Designing a minibinder against Dokdonella plastocyanin

The binder covers a patch of beta strands and adjoining loops on plastocyanin from Dokdonella, a surface that mixes nonpolar, polar and charged side chains. The binder has 64 residues and meets this patch with two helices.

Target sequence: MRLLPLLALFTLPVHAADYVVLVGPGQTFNPAELTIAAGDRVTFRNSGGTHNVKANDNAFRCANGCDGDGQGGDGAAANNIWHFSRVFPTAATIGYYCETHGTPSNGMRGTLIVLPSTPVELQSFDVD

Starting binder: LHPPRSEAEYERRKERLYDRYERQIRRNAARAARGQPAGYARLSALHFRQFIAQLQQLRRDYEQ

The two are predicted to dock like this:
Amino acid sequence: MRLLPLLALFTLPVHAADYVVLVGPGQTFNPAELTIAAGDRVTFRNSGGTHNVKANDNAFRCANGCDGDGQGGDGAAANNIWHFSRVFPTAATIGYYCETHGTPSNGMRGTLIVLPSTPVELQSFDVD
Amino acid sequence: LHPPRSEAEYERRKERLYDRYERQIRRNAARAARGQPAGYARLSALHFRQFIAQLQQLRRDYEQ
Repeated sequence: MRLLPLLALFTLPVHAADYVVLVGPGQTFNPAELTIAAGDRVTFRNSGGTHNVKANDNAFRCANGCDGDGQGGDGAAANNIWHFSRVFPTAATIGYYCETHGTPSNGMRGTLIVLPSTPVELQSFDVD
Repeated sequence: LHPPRSEAEYERRKERLYDRYERQIRRNAARAARGQPAGYARLSALHFRQFIAQLQQLRRDYEQ
């Protein structure tokens, strides 16, 4: 059977973007709304104050690592200079908030819009 | 300034962009806290757009 390994390699070289969301200063996420492609990574970095990041759908709760990450992470709000990173593989609109300063609908909250990934040539205006 | 020639150099330049963006946002917040809140959201959005453009350019330069 002639299987074409090149067909199994429909994937382009993985150059997933790295984004940052600052947690604080004050009671803000910066940016408060971020759009990424599926497969991209976001680093949440505490930039001052007692904060954590909890997803509205309870998919993650993070600060010094994440609850249940198997690495001893603790998603309780903390005021040290922590950061955590997460890859978002699936298209979704994800609300999140700081448990100290917000709720899913009020206060210190943000939105991550994860778009379906597209081939590199569809995302580029210059294919050379 | 030349394109990064190694993963380590790319990562260092990326971290410098993150740090610059954080410093800009901290400065905007300090200005608002001193009683000058006008323009916080607009200026912070501008700084984010600049950061993303620089990050994307750094990535393109590395991938060439």

On the target, the strands present Asp18, Tyr19, Val20, Leu22, Pro25, Asn30, Leu34, Arg41 and Arg45, while the loops add Ala16, Ala17, Pro31 and Ser47.

All structures and outcomes here are computed: a prediction of the interface, not an assay, decides each verdict. Each step alters the current lead, the best design so far, and its replacements are kept only if they improve on that lead.

1. With binder tyrosine 21 to isoleucine, is binding tightened or loosened? Tyr21, in the first helix, rests on target Val20 and Leu22 and hydrogen bonds to the backbone of Asn30. Binding is greatly loosened, by the look of the prediction. The variant has no reliable placement on the target. Isoleucine keeps the nonpolar character, so the loss may reflect tyrosine's longer reach, its broad ring or its hydroxyl.

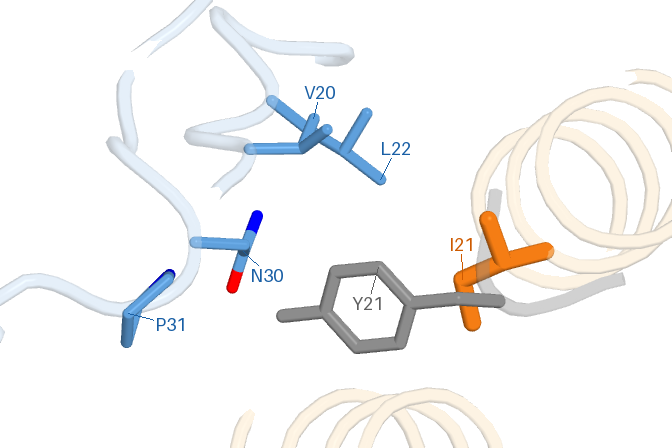
Binder tyrosine 21 (gray) to isoleucine (orange), with target Val20, Leu22, Asn30 and Pro31 in blue. Only one of the repeated predictions is pictured each time, with dashes for its possible hydrogen bonds; a bond that most other predictions lack is treated as absent in the text.

2. Is binder arginine 59 to leucine a gain-of-affinity replacement? Arg59, in the second helix, hydrogen bonds to the backbone of target His15 and lies against Ala17. No, predicted affinity falls sharply. The complex is too uncertain to show new contacts, but leucine is shorter, uncharged and has no side-chain hydrogen bond donor, which probably removes an anchor for this end of the helix.

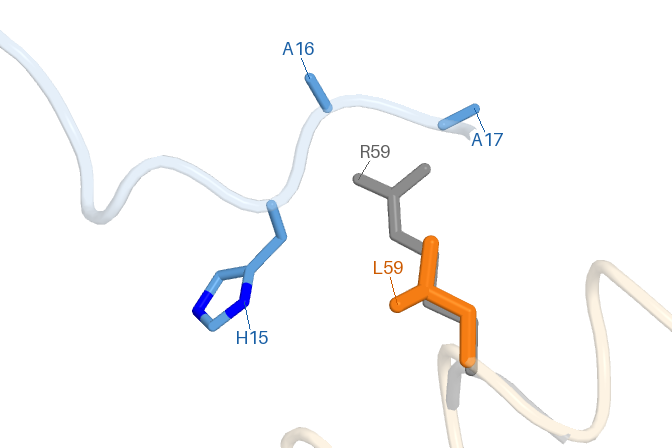
Binder arginine 59 to leucine, overlaid on the earlier pose beside target His15, Ala16 and Ala17.

3. Is the binder with glutamate 15 to glycine and tyrosine 21 to histidine an improvement or a regression? Glu15 forms a salt bridge with target Arg45, and binder Tyr21 covers target Val20 and Leu22. It is a large regression in predicted binding, and no dependable pose emerges. Glycine removes a charge and tends to destabilize helices, while histidine offers a smaller, more polar ring. Either or both could be responsible.

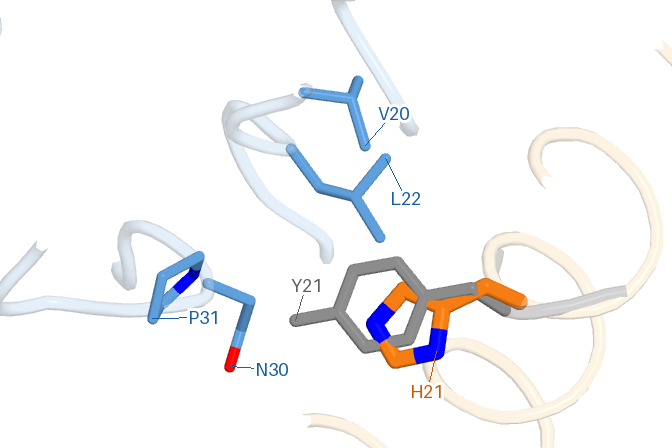
Binder tyrosine 21 to histidine, overlaid on the earlier pose near target Val20, Leu22 and Asn30.

4. Is binder glutamate 15 to arginine deleterious to binding? Glu15 reaches from the first helix to pair with target Arg45. Yes, it is predicted to be strongly deleterious. Where the new side chain sits is uncertain, but reversing the charge plausibly turns attraction to the target's arginine into repulsion.

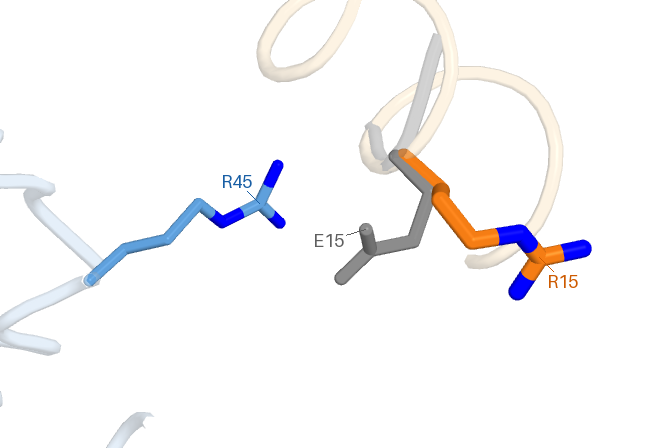
Binder glutamate 15 to arginine, overlaid on the earlier pose beside target Arg45.

5. Does binder glutamate 22 to valine tighten or loosen binding? Glu22, in the first helix, touches target Leu22, hydrogen bonds to Ser47 and forms a salt bridge with Arg45. Modelled binding is much looser, with no trustworthy arrangement of the two proteins. A short, branched, nonpolar side chain probably serves this polar part of the target poorly, and it is also less suited to a helix.

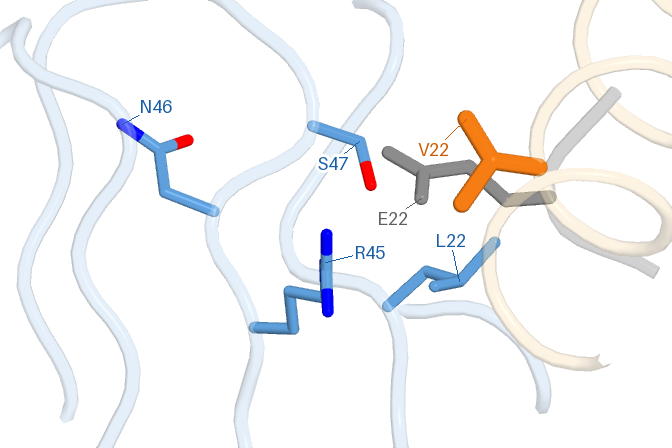
Binder glutamate 22 to valine, with target Leu22, Arg45, Asn46 and Ser47.

6. Does binder phenylalanine 48 to glutamine bring a gain in affinity? Phe48, in the second helix, sits against target Pro31 and Leu34. No, it greatly reduces computed affinity. The binder's position becomes uncertain, and the likely cause is that a flexible, polar amide cannot cover this nonpolar spot as an aromatic ring does.

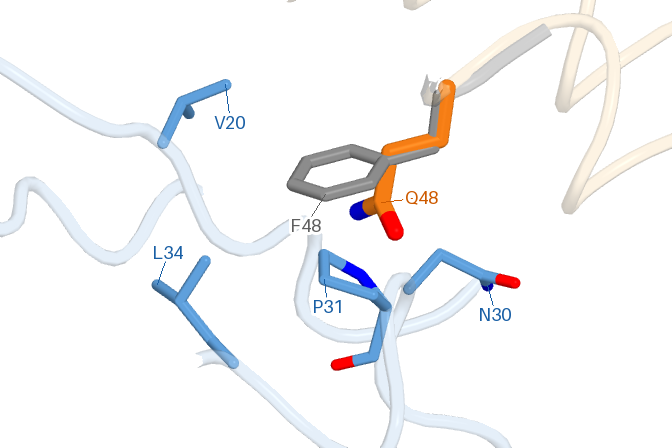
Binder phenylalanine 48 to glutamine, overlaid on the earlier pose near target Pro31 and Leu34.

7. Is the binder with lysine 14 to isoleucine and tyrosine 21 to leucine an improvement or a regression? Lys14 forms a salt bridge with target Asp18, while binder Tyr21 meets target Val20, Leu22 and Asn30. The prediction is a severe regression, with no contacts that can be trusted. Losing either the charge pair or the ring could explain it, and this step cannot separate them.

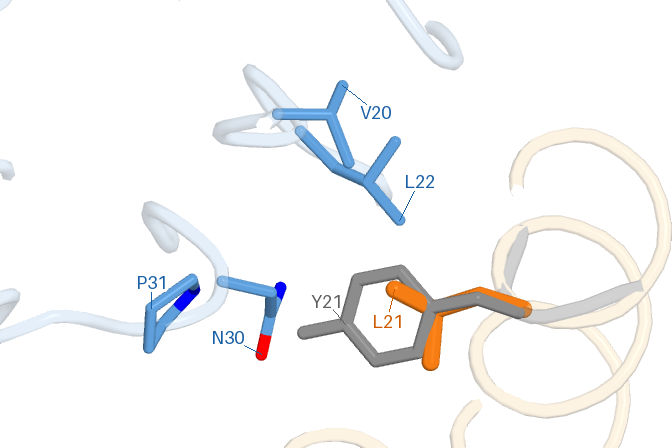
Binder tyrosine 21 to leucine, overlaid on the earlier pose near target Val20, Leu22 and Asn30.

8. Are binder isoleucine 25 to threonine and glutamate 63 to isoleucine deleterious together? Ile25 nestles among target Leu22, Pro25 and Asn30, and binder Glu63 hydrogen bonds to target His15. Yes, predicted binding weakens, though less drastically than in the preceding steps. The pose is again unreliable. Threonine offers less nonpolar surface and isoleucine lacks glutamate's hydrogen bond acceptors, so both may contribute.

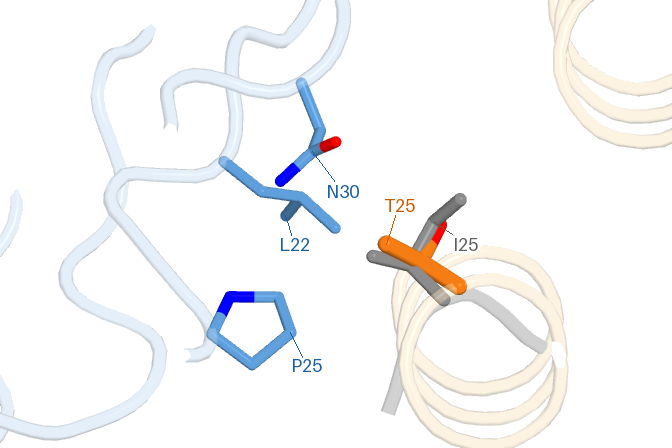
Binder isoleucine 25 to threonine, with target Leu22, Pro25 and Asn30.

9. With binder lysine 14 to histidine, is binding tightened or loosened? Lys14, in the first helix, pairs with target Asp18 but also lies near the like charge of target Arg41. Binding is predicted to loosen greatly, leaving no clear docking position. Histidine is shorter and mostly neutral, so losing the salt bridge seems to outweigh any relief from repulsion in this design.

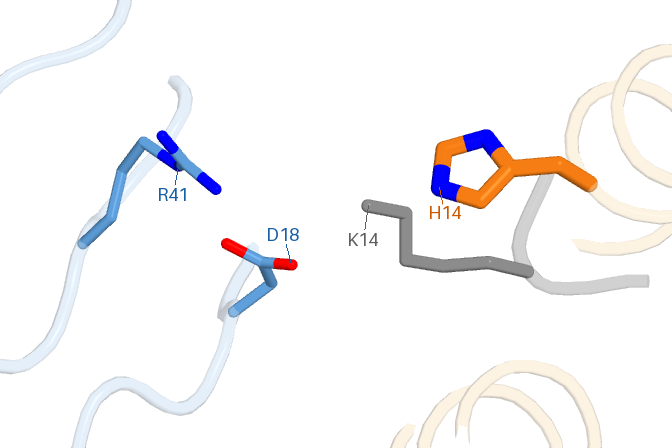
Binder lysine 14 to histidine, with target Asp18 and Arg41.

10. Do binder lysine 14 to tyrosine and tyrosine 21 to glutamine raise affinity? The lysine engages target Asp18, and the original tyrosine lies over target Val20 and Leu22. No, expected affinity drops steeply. New contacts cannot be assigned, nor can the loss be divided between the replacements, though it fits the earlier results of removing that charge or that ring.

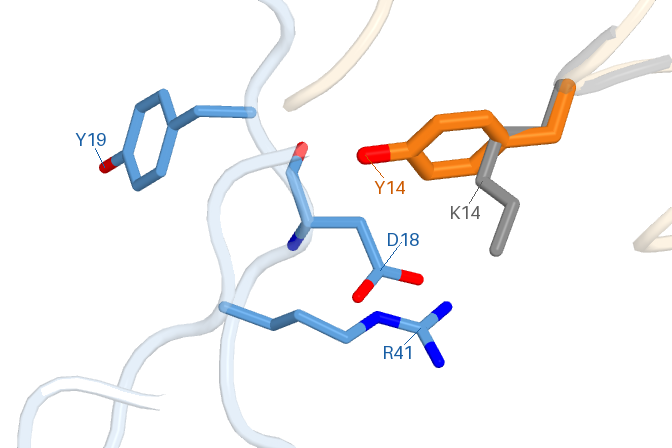
Binder lysine 14 to tyrosine, overlaid on the earlier pose near target Asp18, Tyr19 and Arg41.

11. Is binder arginine 34 to glutamine an improvement or a regression over the current lead? Arg34, in the first helix, has no lasting contact with the target. It is neither, as predicted binding is on par. Gln34 also stays clear of the target, which probably explains the indifference. The starting design remains the current lead.

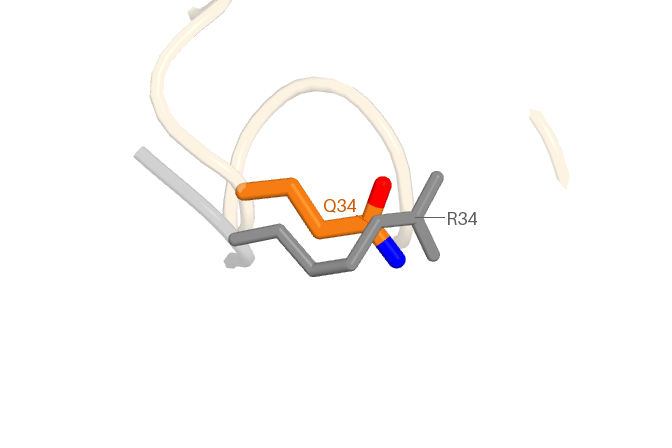
Binder arginine 34 to glutamine, with no target residue close enough to draw.

12. Is binder phenylalanine 48 to tyrosine deleterious to binding? Phe48 lays its ring on target Pro31 and Leu34. No, it is predicted to be advantageous, and this variant becomes the current lead. Tyr48 keeps those contacts and adds a hydrogen bond to the backbone of target Val20, a likely source of the gain. The pose also shifts: binder Arg26 meets target Pro25, binder Gln56 hydrogen bonds to the backbone of target Asp18, and binder Arg59 settles against that aspartate. Target Asp18 loses its salt bridge to binder Lys14, but also escapes the like charge of binder Glu11.

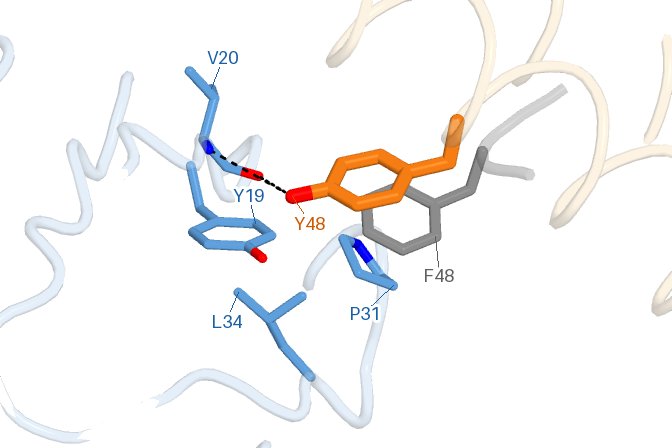
Binder phenylalanine 48 to tyrosine, with target Tyr19, Val20, Pro31 and Leu34.

13. With binder leucine 46 to glutamine, is binding tightened or loosened? Leu46, in the second helix, does not consistently touch the target. Seemingly neither, according to the prediction. Gln46 is likewise outside the interface, where added polarity appears to matter little, and the current lead keeps Leu46.

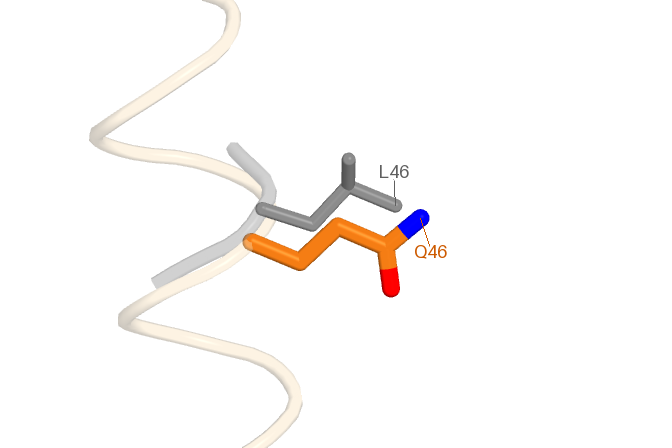
Binder leucine 46 to glutamine, with no target residue close enough to draw.

14. Do binder glycine 39 to arginine and histidine 47 to glutamine bring a gain in affinity? Both old residues sit in the second helix without steady partners on the target. Yes, predicted affinity improves, and both replacements join the current lead. Neither new side chain engages the target, so contacts do not explain the gain. Replacing glycine may stabilize the helix, but neither change is tested alone.

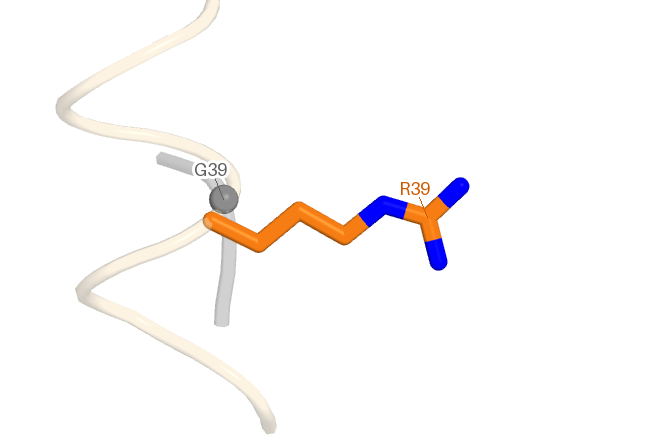
Binder glycine 39 to arginine, with no target residue close enough to draw.

15. Is binder glutamine 56 to isoleucine an improvement or a regression? Gln56, in the second helix, hydrogen bonds to the backbone of target Asp18. It is a large regression in modelled binding. Ile56 only grazes target Ala17, and binder Glu22 loses its hydrogen bond to target Ser47. The exposed strand backbone probably needs a polar partner, which isoleucine's side chain cannot supply.

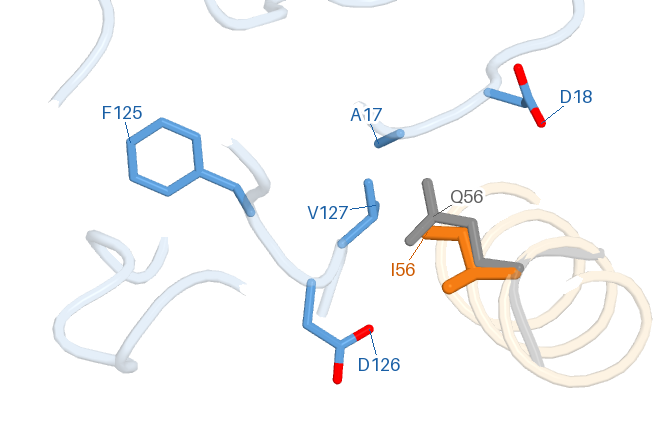
Binder glutamine 56 to isoleucine, with the old binder overlaid on the new pose near target Ala17, Asp18, Phe125, Asp126 and Val127.

16. Is binder glutamate 22 to isoleucine deleterious to binding? In the current lead, Glu22 touches target Leu22 and hydrogen bonds to Ser47. Yes, it is deleterious in the prediction. Ile22 retains only the contact with target Leu22. Binder Arg26 loses its hydrogen bond to the backbone of target Ser47, although binder Ile52 now reaches target Val20. As with valine, a branched nonpolar residue seems unable to support the polar contacts around this loop.

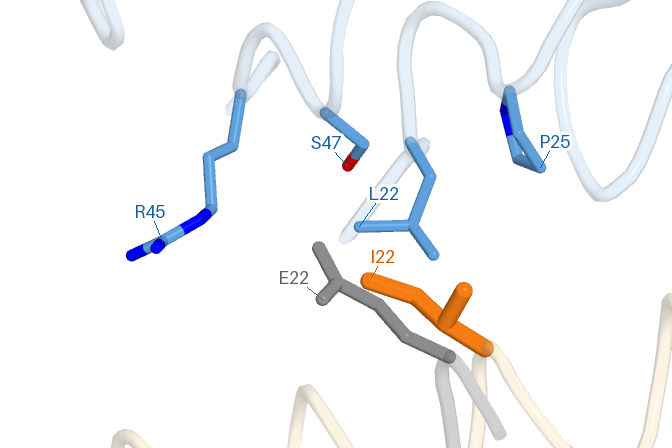
Binder glutamate 22 to isoleucine, with target Leu22, Pro25, Arg45 and Ser47.

17. Does binder isoleucine 52 to leucine tighten or loosen binding? Ile52, in the second helix, leans on target Tyr19. It loosens binding, by the look of the model. Leu52 still touches that tyrosine, but hydrogen bonds disappear between binder Gln56 and target Asp18, and between binder Glu22 and target Ser47. The two side chains are the same size, so their different branching may alter how the helix sits.

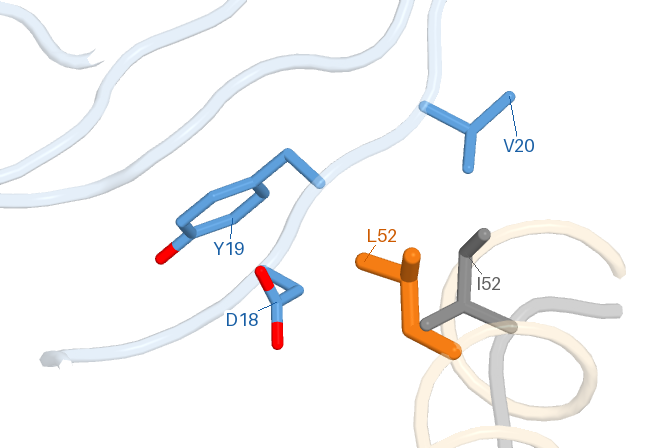
Binder isoleucine 52 to leucine, with target Asp18, Tyr19 and Val20.

18. Is binder glutamine 56 to asparagine a gain-of-affinity replacement? Gln56 offers its amide to the backbone of target Asp18. Yes, computed affinity improves, and the replacement is kept. Asn56 preserves the hydrogen bond and also fits against target Ala17 and Asp18, suggesting that a shorter amide seats more snugly. The hydrogen bond from binder Glu22 to target Ser47 is lost here too, so its loss alone is unlikely to explain the setbacks in steps 15 and 17.

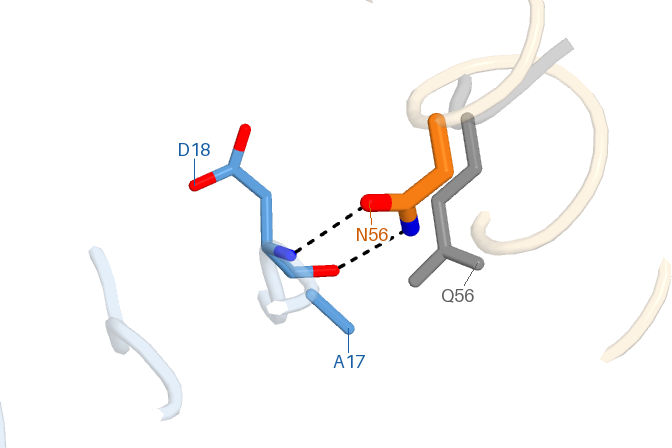
Binder glutamine 56 to asparagine, with target Ala17 and Asp18.

The best design overall comes from step 18 and is predicted to bind far better than the start. It carries glycine 39 to arginine, histidine 47 to glutamine, phenylalanine 48 to tyrosine and glutamine 56 to asparagine.

Final binder: LHPPRSEAEYERRKERLYDRYERQIRRNAARAARGQPARYARLSALQYRQFIAQLNQLRRDYEQ

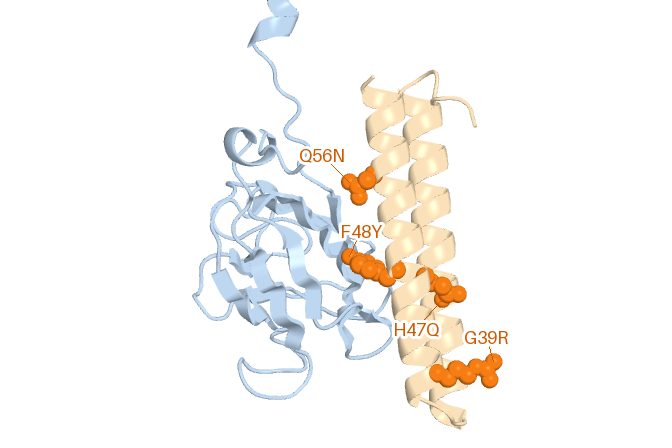
The final complex, with the target pale blue, the binder pale orange and side chains that differ from the start as orange spheres.

Against this target, the predictions favor a nonpolar center bordered by polar contacts. In the center, binder Tyr18 and Phe51 cover target Val20, binder Tyr21 covers target Leu22, binder Ile25 meets target Pro25, and binder Ile52 rests on target Tyr19. Binder position 48 does best with tyrosine, whose ring covers target Pro31 and Leu34 while its hydroxyl can reach the strand backbone. Binder position 56 does best with a short amide for the backbone of target Asp18.

At the border, the predictions favor glutamates at binder positions 15 and 22, facing target Arg45, and arginine at binder position 59, which ends up bonding to target Ala16 and Asp18. Binder Arg26 holds target Ser47, while binder Lys14 appears important at least in the starting pose. Outside the interface, binder Arg39 and Gln47 are favored as a pair, for uncertain reasons.

On the binder, the predictions argue against reversing the charge at position 15, giving up tyrosine at 21 or the aromatic ring at 48, changing to leucine at 52, and placing nonpolar side chains at 22, 56 or 59.